# Mutating a minibinder against a Cellulophaga Formin 2 domain-containing protein

Target, a Formin 2 domain-containing protein from Cellulophaga (possibly one domain of it): MALRIDHINNFMEVKGNLNSQNMKALKSHIDYYLKGNEKLILSLDNVNNIMYSSAKQLEQLYIKVAKNNKVLAIVGQENKQIASIMEMSNTSYIFSNDRV

Starting minibinder, 73 residues: QNSLYWYWFYDDENGVLIRSSSVTYLIEFLTNIIESLEEDDDDDEDDDDEIEYYRRARRYFQRIREEEERRQQ

The predicted pose of the binder on its target:
Amino acid sequence: MALRIDHINNFMEVKGNLNSQNMKALKSHIDYYLKGNEKLILSLDNVNNIMYSSAKQLEQLYIKVAKNNKVLAIVGQENKQIASIMEMSNTSYIFSNDRV
Amino acid sequence: QNSLYWYWFYDDENGVLIRSSSVTYLIEFLTNIIESLEEDDDDDEDDDDEIEYYRRARRYFQRIREEEERRQQ
């Protein structure tokens, strides 16, 4: 199943299944956008599945962006289709869900 | 002119369909891919069709952006 990325302004929505191959492409889009911008909102609300390795890659990207003093705001914590993998990989903390 | 156009690029190598409202984003992203492919080609024969696919896509979007800039005059 192909991955789809919908990009408008500072927002990207991901649809489909994240695996190691298309995660490389997604990472390239995020890296490129953030070279010229300070913040990107990445939505995983409509992702159907994520591989464990892809979750770890996303975490590393999140950490890298933070080290460069930029913001990758990842939303989709309510997406039950990926919640188990994100929990098992200890990556759920990267979700931006401020219910304070 | 509409205030929101969508530009579509199919990255067949990675199985990714990207839709962006910015033609400039796609041109610059394609440039980044092309440069990365050129830099990583240090010991193997590349698939020239792959890099040419990205180059043709970039030229297509470059022509679109030039036309849009001309119309804004």

The site includes a target strand, Leu3 to Ile8, and a helical stretch, Gln21 to Lys35. The binder's second strand pairs with the former, and its first helix lies against the latter.

All structures and outcomes here are computed by comparing predicted interfaces, not measured. Each trial mutates the incumbent, the leading design at that point.

## Trial 1: Ser20→Thr

What does threonine do in the binder's second strand?

Prediction: Binding is essentially unchanged, so the starting design remains the incumbent. Both side chains touch and hydrogen-bond to target His7. Threonine adds a bond to its backbone, without apparent benefit.

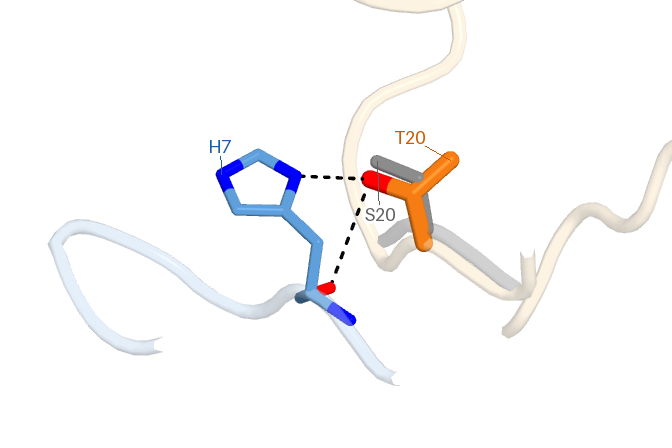
Ser20→Thr beside target His7, with the old side chain gray, the new one orange and target residues blue. Each close-up shows one of several predicted models, with close polar atoms joined by dashes; a bond that most other predictions lack is treated as absent in the text.

## Trial 2: Arg19→Tyr

What if the preceding strand residue becomes aromatic?

Prediction: The mutation is predicted to weaken binding, and is dropped. Binder Arg19 forms a salt bridge with target Asp6, which neutral tyrosine cannot reproduce. The variant's placement is uncertain, so its own contacts are unknown.

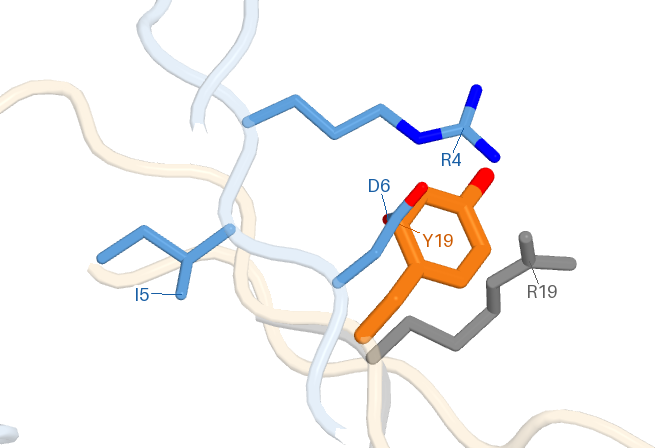
Arg19→Tyr with target Arg4, Ile5 and Asp6.

## Trial 3: Glu13→Ala and Arg19→Pro

How does a loop alanine combine with a strand proline?

Prediction: A large predicted loss leaves the incumbent in place. Binder Glu13 makes a backbone hydrogen bond to target Gln21, while Arg19 pairs with the backbone of target Ile5 and His7. Proline lacks both the charge and the amide hydrogen for Arg19's role. It is a likely culprit, but neither mutation is isolated and no reliable complex emerges.

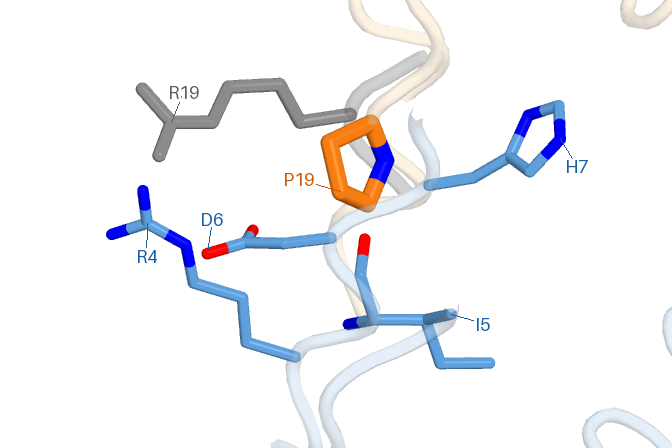
Arg19→Pro, laid onto the earlier design's pose, with target Arg4, Ile5, Asp6 and His7.

## Trial 4: Arg19→Asn and Ser20→Phe

What happens when these strand neighbours change together?

Prediction: The pair is predicted to weaken binding greatly, and is discarded. Asparagine gives up the charge facing target Asp6, and phenylalanine replaces a small hydroxyl beside target His7 with a bulky ring. Either could matter, and the binding geometry is unresolved.

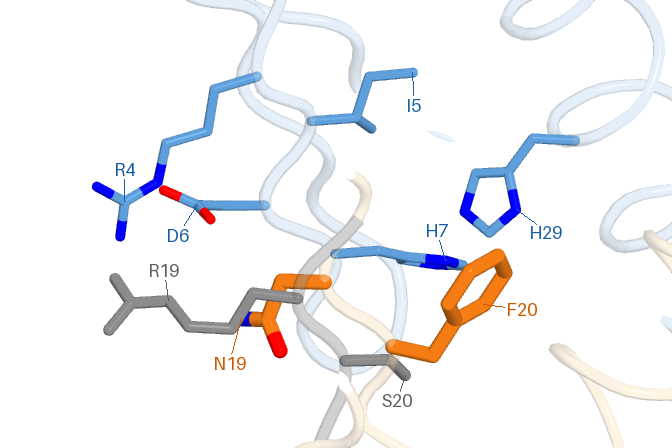
Arg19→Asn and Ser20→Phe with target Arg4, Ile5, Asp6, His7 and His29.

## Trial 5: Asn14→Ser and Leu17→Lys

How do a smaller loop residue and a charged strand residue fare?

Prediction: They bring a large predicted loss and are not kept. Binder Asn14 touches target Ala25, and Leu17 pairs with the backbone of target Leu3 and Ile5. Lysine might be repelled by target Arg4, but the variant cannot be placed reliably, and the two effects cannot be separated.

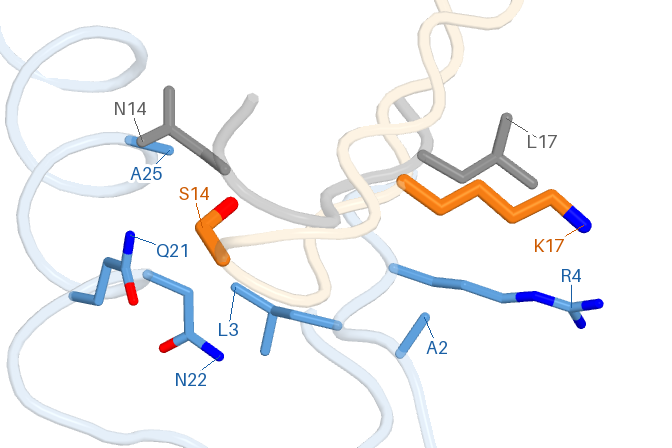
Leu17→Lys and Asn14→Ser with target Ala2, Leu3, Arg4, Gln21, Asn22 and Ala25.

## Trial 6: Tyr25→Glu

What does an acid do here in the binder's first helix?

Prediction: Binding is predicted to weaken sharply, and Tyr25 stays. Its ring nestles among target His7, His29, Tyr32 and Tyr33, and it hydrogen-bonds to His29. Glutamate probably cannot fill this aromatic pocket, though the variant's position is uncertain.

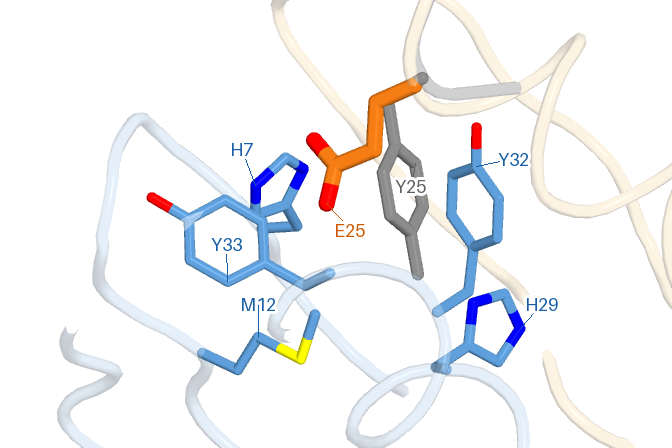
Tyr25→Glu, laid onto the earlier design's pose, with target His7, Met12, His29, Tyr32 and Tyr33.

## Trial 7: Asp12→Leu and Glu50→Gln

What follows from replacing two acids, in a binder loop and the second helix?

Prediction: The result is a predicted gain, and this design becomes the incumbent. Neither position touches the target consistently, before or after, and binder Glu13 loses its backbone bond to target Gln21. The contacts do not explain the gain, and neither mutation can be credited alone.

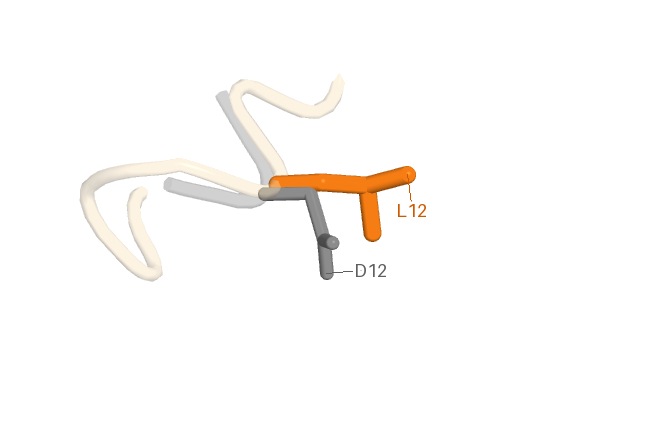
Asp12→Leu, with no target residue close enough to draw.

## Trial 8: Val16→Tyr

What about a larger side chain early in the second strand?

Prediction: This is a large predicted loss, so valine remains. Binder Val16 fits against target Leu3, Ile5 and Ala25. Tyrosine may be too big for that hydrophobic space, although no dependable structure confirms this.

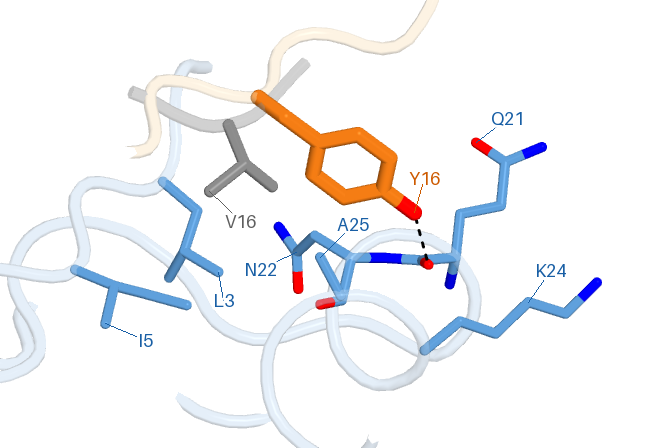
Val16→Tyr with target Leu3, Ile5, Gln21, Asn22, Lys24 and Ala25.

## Trial 9: Asp49→Arg

What does reversing a charge in the second helix do?

Prediction: It is predicted to strengthen binding, and Arg49 joins Leu12 and Gln50 in the incumbent. Neither the old nor the new side chain has a lasting target contact. Arginine may ease repulsion within this very acidic stretch of the binder, but that is conjecture.

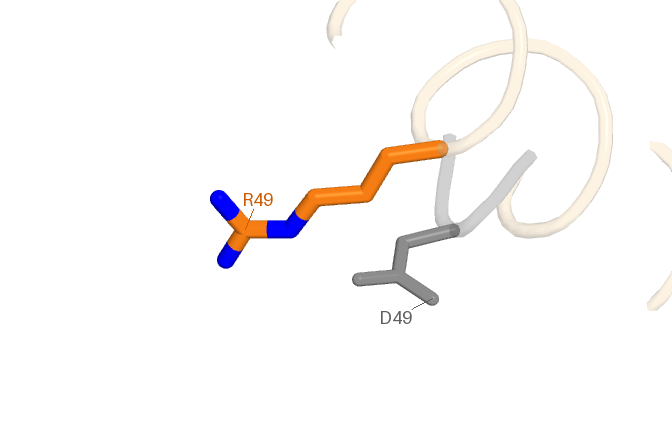
Asp49→Arg, with no target residue close enough to draw.

## Trial 10: Trp6→Phe

How does a smaller ring fare near the binder's N-terminus?

Prediction: A predicted loss keeps tryptophan in place. Binder Trp6 reaches target His7 and Ile8, whereas phenylalanine reaches only Ile8, suggesting that the broader ring is useful. Binder Asn32 also loses its hydrogen bond to target Lys35.

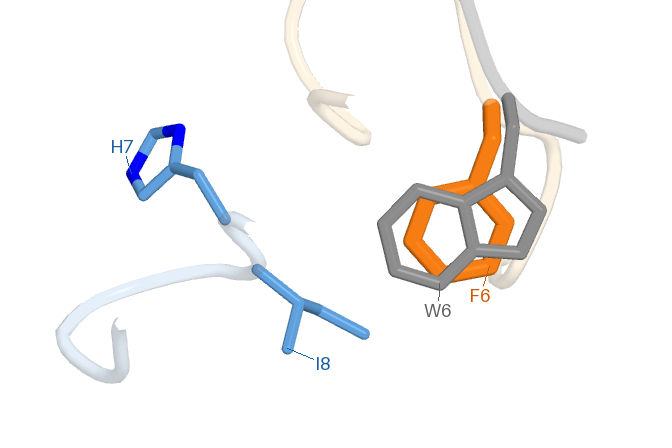
Trp6→Phe with target His7 and Ile8.

## Trial 11: Arg19→Gln

What if this strand position is long and polar but neutral?

Prediction: Binding is predicted to weaken greatly, and Arg19 stays. Glutamine preserves the backbone pairing, removes a positive charge near target Arg4 and Lys15, and even hydrogen-bonds to Arg4. However, it loses the salt bridge and packing with target Asp6. Those apparently count for more, consistent with the predicted losses for the tyrosine, proline and asparagine variants.

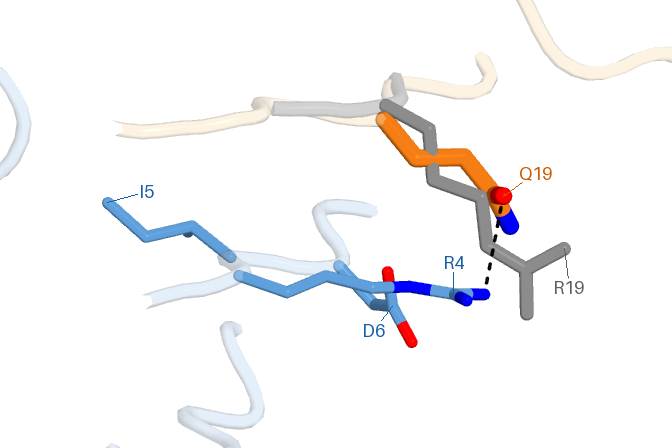
Arg19→Gln with target Arg4, Ile5 and Asp6.

## Trial 12: Ile18→Ala

What does trimming the middle of the second strand do?

Prediction: It gives a large predicted loss and is rejected. Binder Ile18 touches both Ile5 on the target's strand and His29 on its helix. Alanine probably leaves a gap between them, though its complex is too uncertain to inspect.

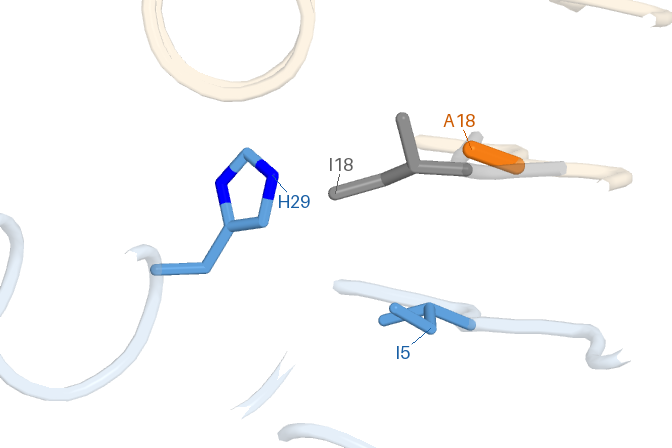
Ile18→Ala with target Ile5 and His29.

## Trial 13: Asn32→Tyr and Ile33→Leu

How do these adjacent mutations in the first helix fare?

Prediction: Together they are predicted to weaken binding, and the incumbent stands. The new tyrosine still touches target Tyr32 but lacks asparagine's hydrogen bond to target Lys35. Binder Ile33 grazes target Ser28, while leucine makes no regular contact. Elsewhere, binder Leu17 and Arg19 replace Trp8 against target Arg4, Ile18 leaves target Ile5, and Tyr25 loses its bond to the backbone of target His29. This trial alone cannot assign blame.

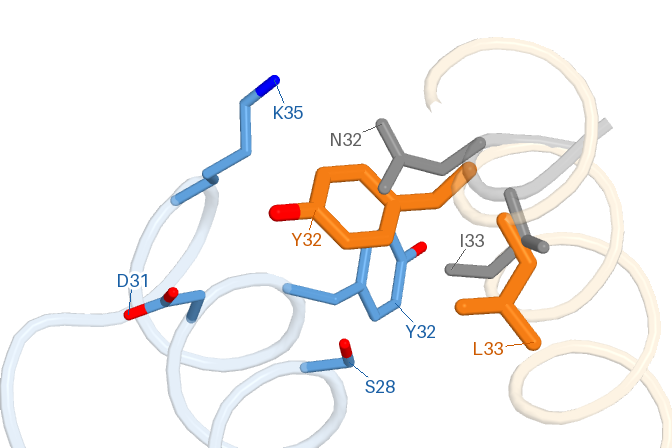
Asn32→Tyr and Ile33→Leu with target Ser28, Asp31, Tyr32 and Lys35.

## Trial 14: Glu28→Gln

What happens when an acid in the first helix becomes an amide?

Prediction: The outcome is a predicted loss, so Glu28 remains. Both side chains rest against target Tyr32, but only glutamate hydrogen-bonds to it. A carboxylate is probably the better acceptor for the tyrosine hydroxyl.

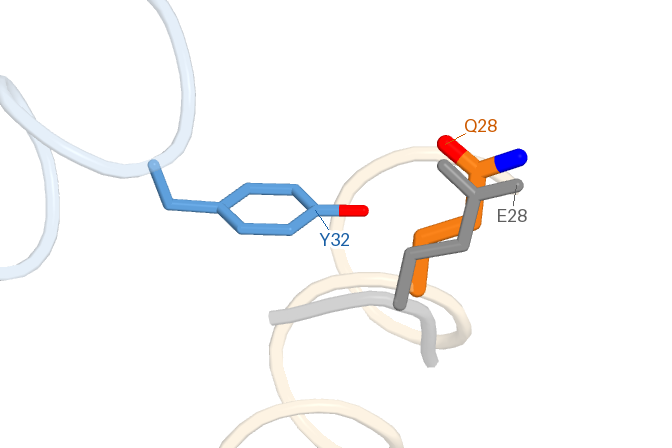
Glu28→Gln with target Tyr32.

## Trial 15: Phe29→Met

What does a flexible hydrophobic residue do at the next helix position?

Prediction: Methionine is predicted to weaken binding sharply, and is dropped. Binder Phe29 lies against target Ser28, His29 and Tyr32. A flexible chain may cover this surface less well than a flat ring, but the variant has no trustworthy placement.

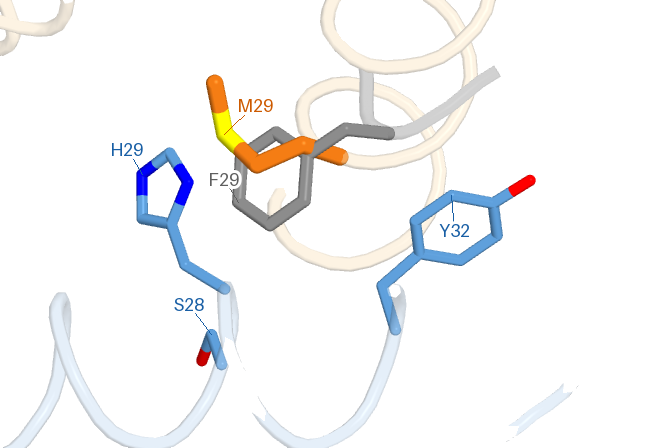
Phe29→Met with target Ser28, His29 and Tyr32.

## Trial 16: Phe29→Ile

And a branched hydrophobic residue there?

Prediction: A large predicted loss leaves the incumbent unchanged. Isoleucine keeps target His29 and Tyr32 but misses Ser28. Binder Tyr25 gains contact with target Met12, while Ile18 loses target Ile5 and Asn32 loses its bond to target Lys35. Hydrophobicity alone seems insufficient.

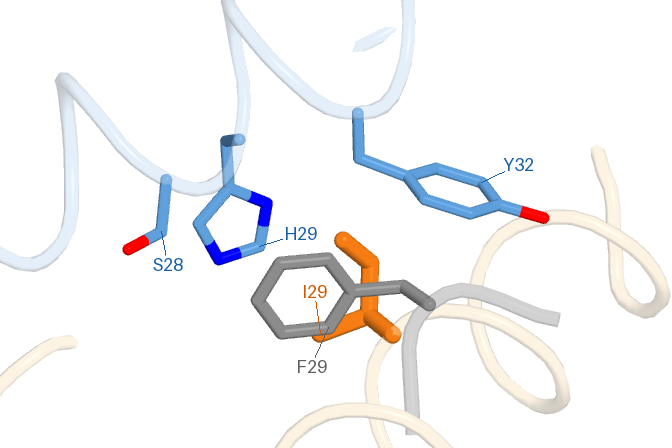
Phe29→Ile with target Ser28, His29 and Tyr32.

## Trial 17: Asn32→Tyr

What does this helix mutation do with Ile33 retained?

Prediction: It yields a large predicted gain and enters the incumbent. The ring contacts both target Tyr32 and Lys35, and this broader packing plausibly outweighs asparagine's lost hydrogen bond. Binder Leu17 gains target Arg4, and Tyr25 gains target Met12 while losing its bond to the His29 backbone. Trial 13 differs only by Ile33→Leu, which implicates leucine in that loss, at least alongside this tyrosine.

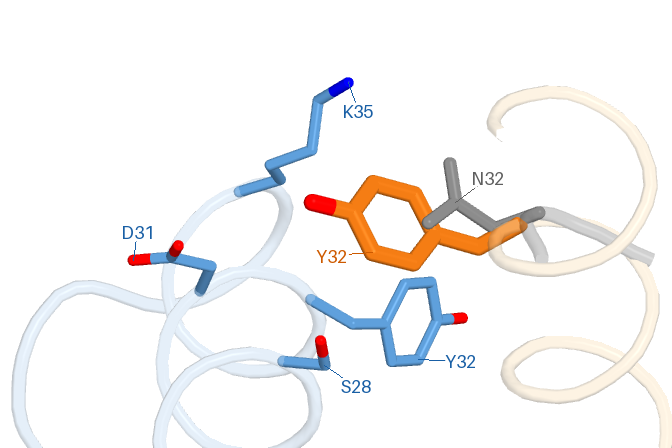
Asn32→Tyr with target Ser28, Asp31, Tyr32 and Lys35.

## Trial 18: Phe29→Gln

How does a polar side chain fare at this helix position?

Prediction: Binding is predicted to weaken greatly, and Phe29 stays. The variant's geometry is uncertain, but like methionine and isoleucine, glutamine offers no ring to lay against target Ser28, His29 and Tyr32.

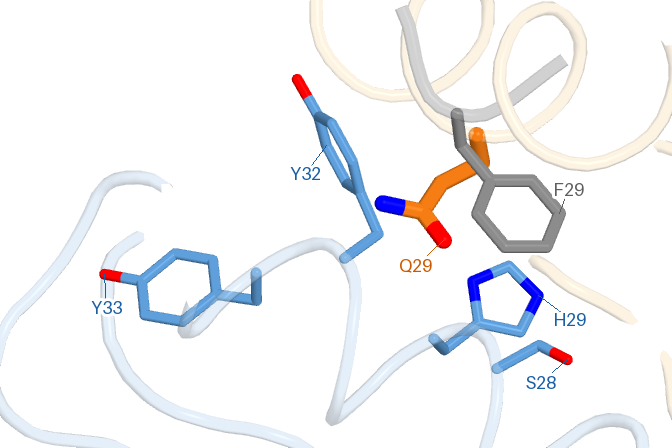
Phe29→Gln, laid onto the earlier design's pose, with target Ser28, His29, Tyr32 and Tyr33.

## The final design

The overall best comes from trial 17 and carries Asp12→Leu, Asn32→Tyr, Asp49→Arg and Glu50→Gln. It shows a large predicted gain over the start, with a confidently modelled interface.

Final sequence: QNSLYWYWFYDLENGVLIRSSSVTYLIEFLTYIIESLEEDDDDDEDDDRQIEYYRRARRYFQRIREEEERRQQ

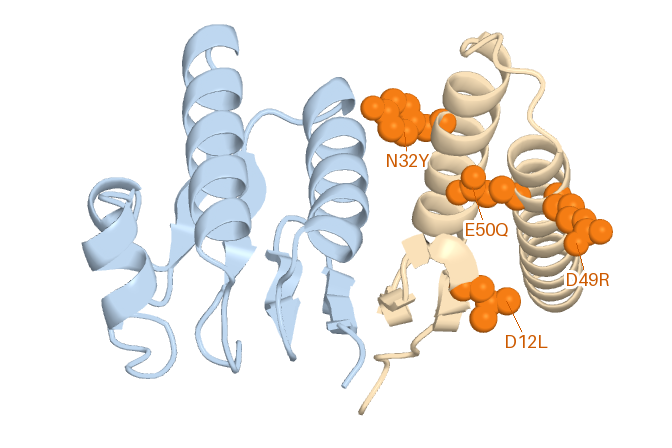
The final complex, with the target pale blue, the binder pale orange and side chains that differ from the start as orange spheres.

## What does this target want from a binder?

Along the target's strand, the predictions favor backbone pairing through binder Leu17, Arg19 and Ser21, with Arg19 reaching target Asp6. They favor compact Val16 and a full-sized Ile18 against target Ile5, serine or threonine at 20 beside target His7, and the broad ring of binder Trp6.

Along the target's helix, they favor aromatic side chains at binder positions 25, 29 and 32, plus Glu28 to hydrogen-bond with target Tyr32. Fewer acids away from the interface are also favored, for reasons the contacts do not reveal.

The predictions argue against neutralizing binder Arg19 or Glu28, enlarging Val16, shrinking Ile18 or Trp6, removing the rings at 25 or 29, and pairing Leu33 with the tyrosine at 32.